The target is a TNase-like domain-containing protein from Betaproteobacteria.

Target sequence: MRVRLAQIDAPEKRQAFGTRSRQALSALVFRQSVTVADAGRDRYGRVLGTVYVSGVNVNAEMVRQGMAWVYRQYATDRSLFALEDEARASRRGLWADPSPVPPWQFRRQ

Starting antibody Fv, numbered sequentially along each chain: VH: EVKLVESGGGLVKPGGSLKLSCAASGFPLSSRWMSWVRQSPEKRLEWVAEVKAVSGKKYYPDTVTGRFTISRDNAKNILYLEMSSLRSEDTAMYYCTRVELLPGYALGEDYWGQGTLVTVSA VL: DILLTQSPASLSASVGETVTITCRASENIINNVAWYQQKQGKSPQLLVYNANRLIEGVPSRFSGSGSDTQFSLKINTLQPEDFGTYYCQHDKSYPPTFGGGTKLEIK

Co-folded model of the target and the binder:
């Protein structure tokens, strides 16, 4: 099943922190029952939503850990912006890099 | 200890301007999202401004956009609300608030000042 | 904007009674609801976040519940200090908005 996490953008597989981001997502959802809230579809037919595991917002947790960017063009959830600010200030995950490249910019290279 | 103290309220005529101040102590203003929330005479609460910690980006509801400006002086640890083109419906108690990121990714106004009263009357 | 509709607008109750205040959202906000208490002459205080989590120090006679669009604040065994006005607020998206308030008065 292909589910895209709404409002956030994780590093690409070949990008810095790409493997760590995928490992962090796996640690949250592997062998768990997930619930998808606010589900829709993107232009490629993937399910787009907010993923929950046992009441934990996985989209938010990825941002809190510094394993994904908030997709500022589309994001509306206030908590995501606050979590990104905290992760940046704490230099968590990808924010340990002083000049990280956003995944949308990396994709244009 | 965290403390927020508002000042600068008063009586002003429609079309007038005021600048509110909020002196913060116990934390650096630059480390937190800060907001202004007003309470009308009818006791309705309305969020009217926010400034983010790191980016400094500012947000306003449509009711005050273009008339209100939130700002801060990080060296003095003072938050401001500049209000212009004031209308009678802007009459309210204005509270300075700190936005806290709580467990479970909730946002809440965890500290409120005592408020400063703004009265807009002919 | 997300509209929060509180009911009742006012409520009279005696010390020792149990009351329930409701908050309905105009769209799904999952669990992004906070409850504030405002005592006469004071600023609001945060009581509950994420619909059902109590701020540290809030008495256990307070409880929040609900999800999606329907939320409640329950106060068991009312105490004299519980009278005042209660507001729900969502923190889902901009602008964060408040309900119209529920004034809880002593009977």
């Amino acid at each position: 099943m292909r589910v895209r996490l709404a409002q956030i953008d994780a590093p690409e597989k070949r990008q810095a922190f790409g493997t760590r981001s995928r490992q962090a997502l796996s640690a949250l959802v592997f062998r768990q029952s997930v619930t998808v809230a606010d589900a829709g579809r993107d232009r490629y037919g993937r399910v787009l939503g907010t993923v929950y595991v046992s009441g934990v917002n996985v989209n938010a947790e990825m941002v809190r850990q510094g394993m994904a960017w908030v997709y500022r063009q589309y994001a509306t959830d206030r908590s995501l912006f606050a979590l990104e600010d905290e992760a940046r200030a704490s230099r968590r995950g990808l924010w340990a890099d002083p000049s990280p490249v956003p995944p949308w910019q990396f994709r244009r290279q | 200890e965290v403390k927020l103290v508002e000042s600068g309220g008063g009586l002003v005529k429609p079309g007038g301007s005021l600048k509110l101040s909020c002196a913060a102590s116990g934390f650096p203003l630059s480390s937190r999202w800060m907001s202004w929330v007003r309470q009308s005479p009818e006791k309705r609460l309305e969020w009217v401004a926010e400034v983010k910690a790191v980016s400094g980006k500012k947000y306003y509801p449509d009711t005050v956009t273009g008339r209100f400006t939130i700002s801060r002086d990080n060296a003095k640890n003072i938050l401001y609300l500049e209000m212009s083109s004031l209308r009678s419906e802007d009459t309210a108690m204005y509270y300075c608030t700190r936005v806290e990121l709580l467990p479970g990714y909730a946002l809440g106004e965890d500290y409120w000042g005592q408020g400063t009263l703004v009265t807009v009357s002919a | 904007d997300i509209l929060l509709t509180q009911s009742p607008a006012s409520l009279s109750a005696s010390v020792g009674e149990t009351v329930t205040i409701t908050c309905r959202a105009s769209e799904n906000i999952i669990n992004n609801v906070a409850w504030y208490q405002q005592k006469q002459g004071k600023s609001p205080q945060l009581l509950v976040y994420n619909a059902n989590r109590l701020i540290e120090g809030v008495p256990s006679r307070f409880s929040g519940s609900g999800s999606d669009t329907q939320f409640s604040l329950k106060i068991n065994t009312l105490q004299p200090e519980d009278f005042g006005t209660y507001y729900c607020q969502h923190d889902k998206s901009y602008p964060p908005t408040f309900g119209g308030g529920t004034k809880l008065e002593i009977k």

All structures and binding changes here are computed predictions, not measurements.

## Variant 1: light S93R

Light S93, in CDR-L3, packs against target T76. The edit to arginine is expected to leave the complex about as strong as before. Arginine keeps the same contact and finds no partner for its charge. The starting design remains the incumbent.

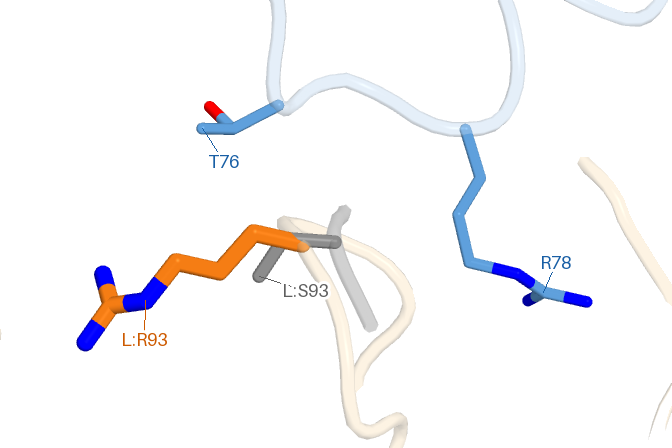
Light S93R beside target T76 and R78, with the old side chain gray, the new one orange and target residues blue. Only one of the repeated predictions is pictured each time, with dashes for its possible hydrogen bonds; the text counts only contacts that most of the models share.

## Variant 2: heavy L107D

Heavy L107, in CDR-H3, rests on target R78 and S79. Introducing aspartate sharply lowers predicted binding, and the edit is dropped. No reliable pose emerges. Despite the nearby arginine, this spot probably needs nonpolar packing and penalizes a buried charge.

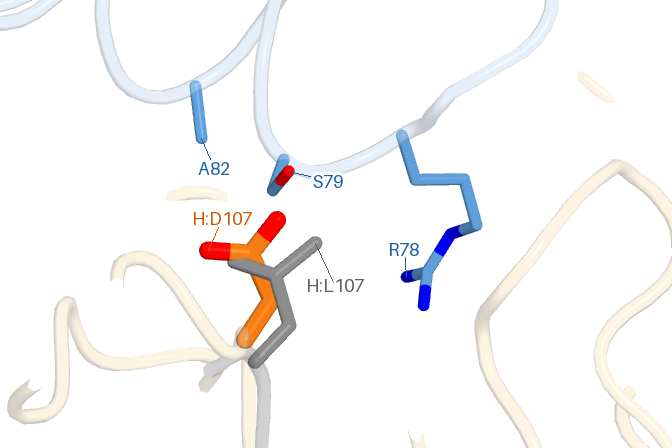
Heavy L107D, overlaid on the earlier design's pose, with target R78, S79 and A82.

## Variant 3: heavy Y105G

Heavy Y105, in CDR-H3, lies against target N57, A60, E61 and L83 and hydrogen-bonds to E61. The predicted effect of glycine is that binding gets weaker, so tyrosine stays. The complex cannot be placed with confidence, plausibly because glycine removes both ring and hydroxyl and loosens the loop.

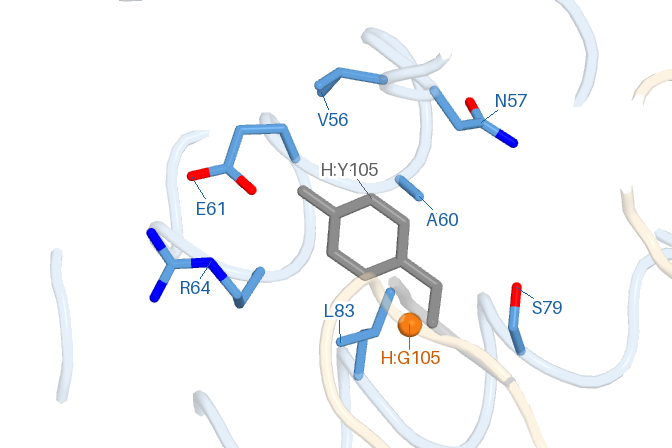
Heavy Y105G with target N57, A60, E61 and L83.

## Variant 4: heavy K52R and K57E

In CDR-H2, heavy K52 grazes target F81, and heavy K57 has no stable contact. Introduced into the incumbent, the pair produces a predicted gain in binding and is carried forward.

Heavy E57 forms a salt bridge with target R72, while heavy R52 packs on F81 but brings its positive charge near R72. Heavy Y105 adds a backbone hydrogen bond to target S79, and heavy L107 reaches target A82. The charge reversal is an appealing explanation, though neither edit is tested alone.

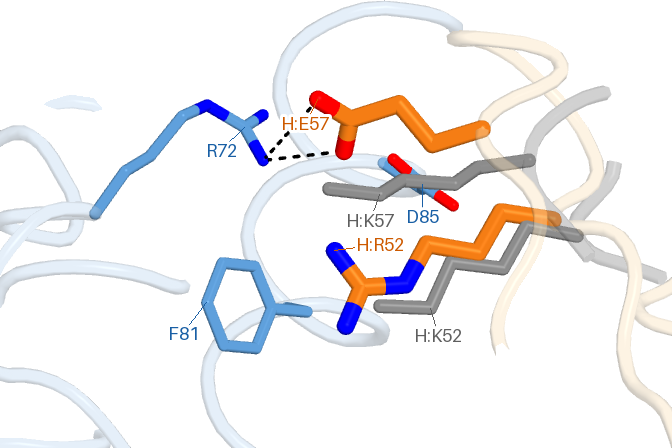
Heavy K52R and K57E with target R72, F81 and D85.

## Variant 5: heavy V99W and light K92W

Heavy V99, in CDR-H3, only brushes target R78, while light K92, in CDR-L3, forms a salt bridge with target D38. Relative to the incumbent, the two tryptophans are predicted to strongly disfavor complex formation, and both are discarded. The pose becomes uncertain. Loss of the salt bridge, crowding near R78, or both could be responsible.

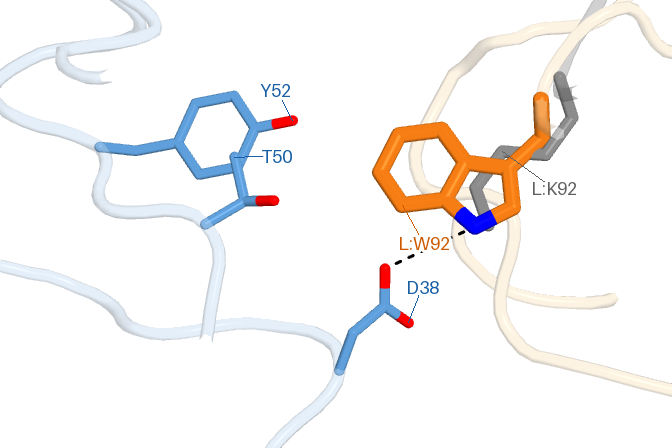
Light K92W with target D38, T50 and Y52.

## Variant 6: heavy L101Y and light Y94N

Heavy L101, in CDR-H3, packs on target A82 and L83. Light Y94, in CDR-L3, leans on target R78 and shares a backbone hydrogen bond with T76. For predicted binding, the pair is about neutral, and the incumbent stands.

Heavy Y101 keeps target A82 but trades L83 for E86. Light N94 gives up the T76 bond and hydrogen-bonds to R78, while heavy Y105 loses its contacts with target R64 and S79. Gains and losses may be cancelling.

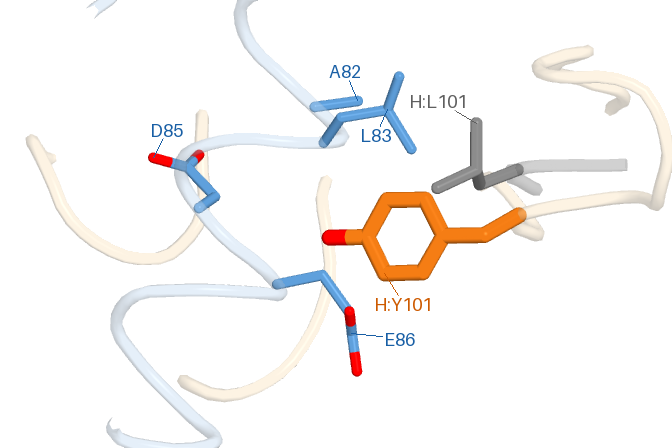
Heavy L101Y with target A82, L83, D85 and E86.

## Variant 7: heavy E57I and L101W

Heavy E57 pairs with target R72, and heavy L101 sits on target A82 and L83. These edits are expected to weaken the complex and are not kept.

Isoleucine makes no lasting contact, so the salt bridge disappears. Tryptophan keeps target A82 but leaves L83 for the acidic D85 and E86, probably a poorer setting for a large hydrophobic ring. Either change could account for the decline.

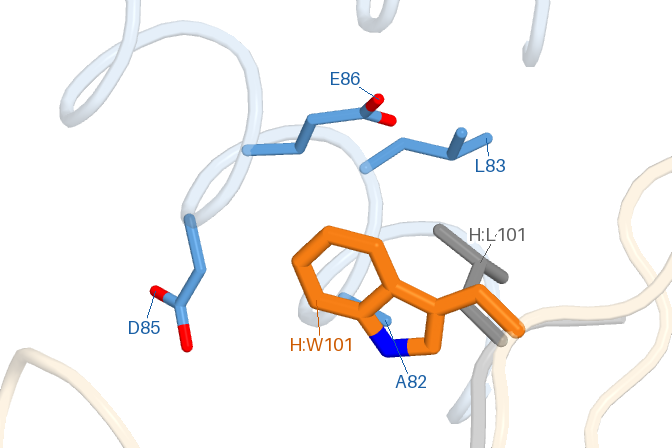
Heavy L101W with target A82, L83, D85 and E86.

## Variant 8: light Y94N

Light Y94, with its packing on target R78 and backbone bond to T76, is now edited alone. Introducing asparagine raises predicted binding, making this the new incumbent.

Light N94 both packs on and hydrogen-bonds to target R78. Light K92 gains a backbone hydrogen bond with R78 and a salt bridge with target D77. The small amide seems to let the loop settle around the arginine, outweighing losses that include light D91's salt bridge to R78. By comparison, heavy L101Y appears to have offset this gain in variant 6.

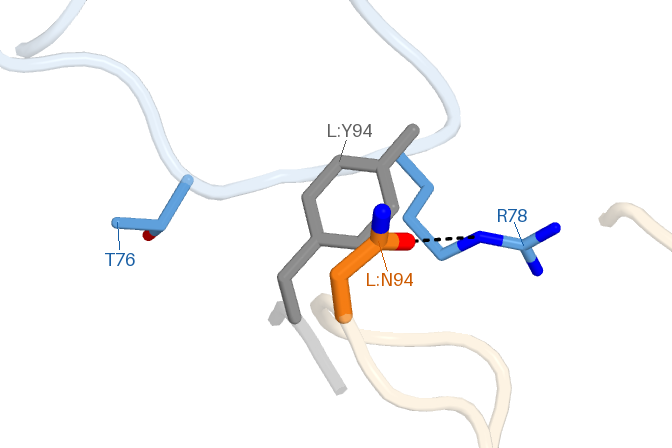
Light Y94N with target T76 and R78.

## Variant 9: heavy S55E and light S93T

Heavy S55, in CDR-H2, makes marginal contact with target D85, and light S93 packs on target T76. The expected effect of the pair is that binding gets stronger, and both edits join the incumbent.

Heavy E55 packs against target R88 and forms a salt bridge with it. Light T93 stays on T76, and light D91 gains a backbone hydrogen bond to target R78. The new charge pair may well help, even with heavy E57 now near the acidic target D85, but the two edits' contributions cannot be separated.

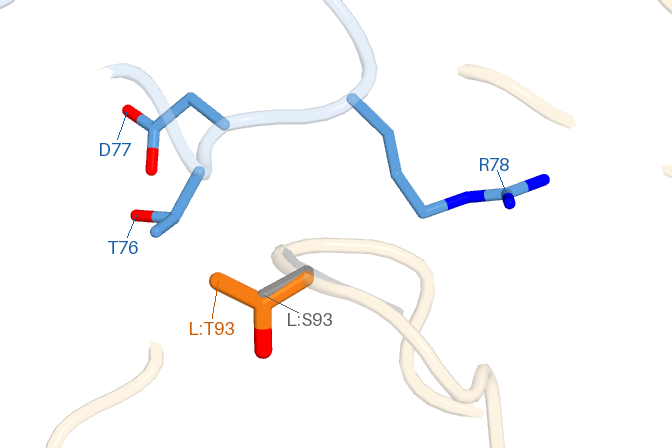
Light S93T with target T76, D77 and R78.

## Variant 10: heavy L102F and light D91L

Heavy L102, in CDR-H3, has no consistent target contact, and light D91, in CDR-L3, has its backbone bond to target R78. Introduced into the incumbent, the edits produce little net change in modelled binding and are set aside.

Heavy F102 also finds no partner, light L91 only skims R78, and light K92 loses its bridge to target D77. The contacts do not explain why these losses cost so little.

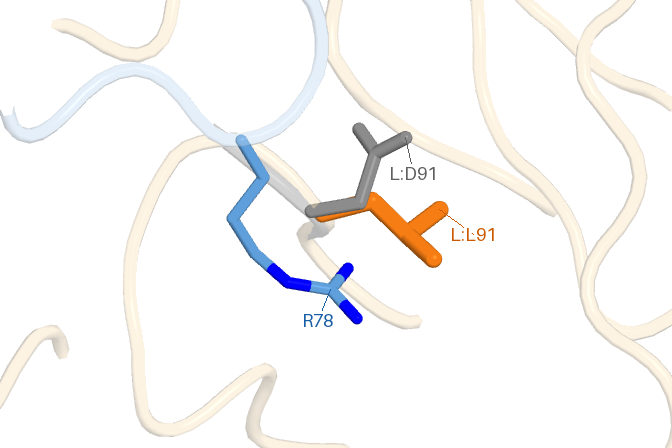
Light D91L with target R78.

## Variant 11: light D91W

Light D91 again starts from its backbone bond to target R78. Relative to the incumbent, tryptophan is predicted to leave complex formation essentially unaffected, so aspartate stays. The ring makes only glancing contact with target R78 and S79. Together with the leucine result, this suggests a tolerant position with little to gain from bulk.

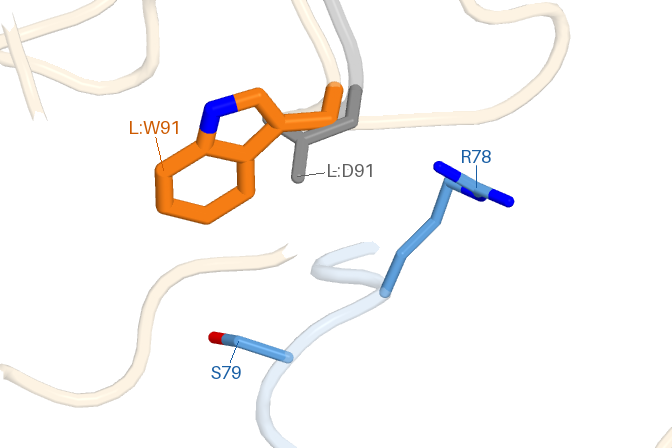
Light D91W with target R78 and S79.

## Variant 12: heavy Y105G and light P96L

Heavy Y105 covers target N57, A60, R64 and L83 and hydrogen-bonds to E61. Light P96, in CDR-L3, packs on target R78. For predicted binding, the pair is detrimental, and it is dropped.

Glycine scarcely reaches target S79 and L83. Leucine still packs on R78, but light N94 loses its hydrogen bond there. Variant 3 suggests that removing tyrosine is enough to hurt, while the proline's role remains open.

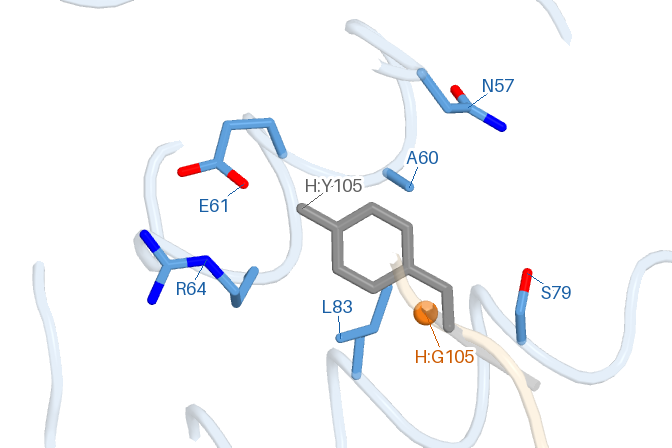
Heavy Y105G with target N57, A60, E61, R64, S79 and L83.

## Variant 13: heavy E50D and light I30Y

Heavy E50, in CDR-H2, forms a salt bridge with target R78, and light I30, in CDR-L1, lightly touches target D38 and Y52. The edits are expected to weaken the complex greatly, so the incumbent holds.

Aspartate keeps the bridge and tyrosine packs on target A37, but hydrogen bonds from heavy W33 to target D85 and from light D91 to R78 vanish. The shorter acid or the larger ring may shift how the antibody sits.

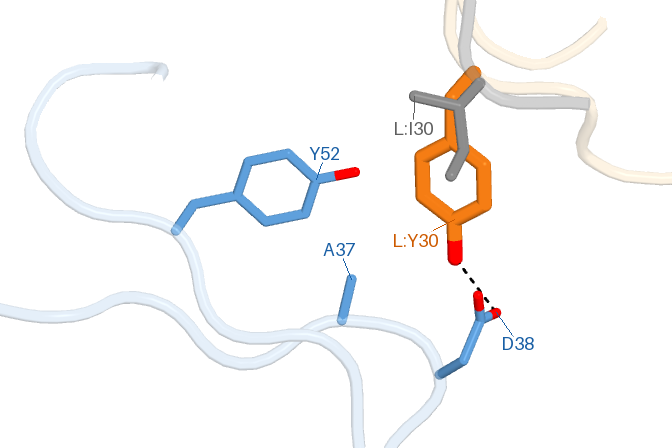
Light I30Y with target A37, D38 and Y52.

## Variant 14: heavy Y105L and L107F

Heavy Y105 spans target N57, A60, E61, R64 and L83, while heavy L107 packs on target R78, S79 and A82. Introducing both edits lowers predicted binding steeply, and neither is kept.

Leucine retains some packing but loses target R64 and the hydrogen bond to E61. Phenylalanine touches the same residues as its predecessor. The missing tyrosine contacts are a plausible cause, though the larger heavy F107 may also fit poorly.

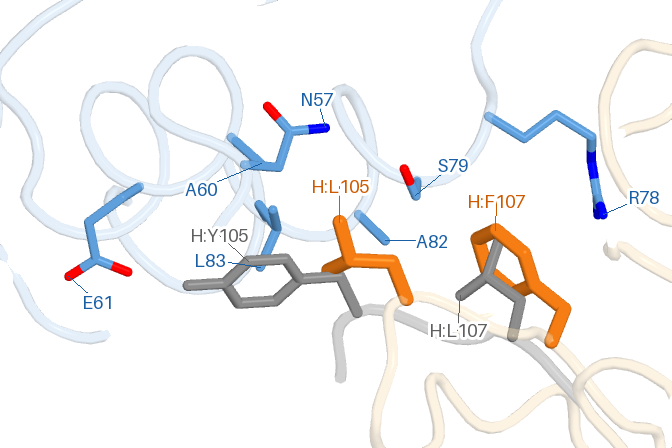
Heavy Y105L and L107F with target N57, A60, E61, R78, S79, A82 and L83.

## Variant 15: light K92Y and T93N

Light K92 forms salt bridges with target D38 and D77 and a backbone hydrogen bond with R78. Light T93 rests on target T76. The predicted effect of the pair is that binding gets much weaker, and the incumbent is retained.

Asparagine keeps the T76 contact, but tyrosine merely grazes target T76, D77 and R78. Losing the positive charge between two aspartates probably matters, consistent with variant 5, although light K92 is never edited alone.

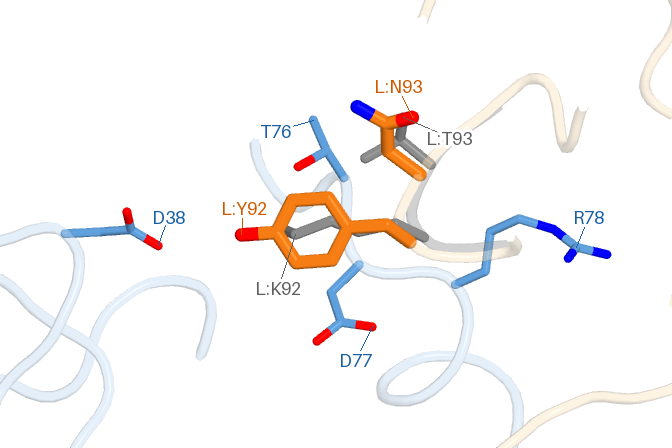
Light K92Y and T93N with target D38, T76, D77 and R78.

## What the target wants

The best design is variant 9, which carries heavy K52R, S55E and K57E with light S93T and Y94N. Its interface is modelled with confidence, and it is predicted to bind far better than the start.

Final sequence: VH: EVKLVESGGGLVKPGGSLKLSCAASGFPLSSRWMSWVRQSPEKRLEWVAEVRAVEGEKYYPDTVTGRFTISRDNAKNILYLEMSSLRSEDTAMYYCTRVELLPGYALGEDYWGQGTLVTVSA VL: DILLTQSPASLSASVGETVTITCRASENIINNVAWYQQKQGKSPQLLVYNANRLIEGVPSRFSGSGSDTQFSLKINTLQPEDFGTYYCQHDKTNPPTFGGGTKLEIK

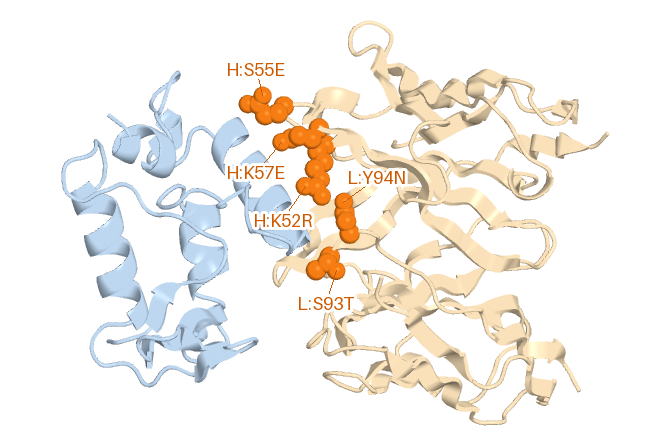
The final complex, with the target pale blue, the antibody pale orange and changed side chains as orange spheres.

The predictions favor surrounding target R78 with a salt bridge from heavy E50, a small hydrogen-bonding side chain at light 94, and packing from heavy L107 and light P96. Along the target's helices, they favor heavy W33 on F81, A82 and D85, leucine at heavy 101 on A82 and L83, and tyrosine at heavy 105, which combines broad packing with a hydrogen bond to E61.

The favored designs also match charges, with glutamates at heavy 55 and 57 facing target R88 and R72, and lysine at light 92 between target D38 and D77. Light 91 and 93 and heavy 102 appear more forgiving. The predictions argue against aspartate at heavy 107 and glycine at heavy 105. On the evidence of paired edits, they also discourage aromatic rings at light 92 and heavy 101, and combining a shorter acid at heavy 50 with a bulkier light 30.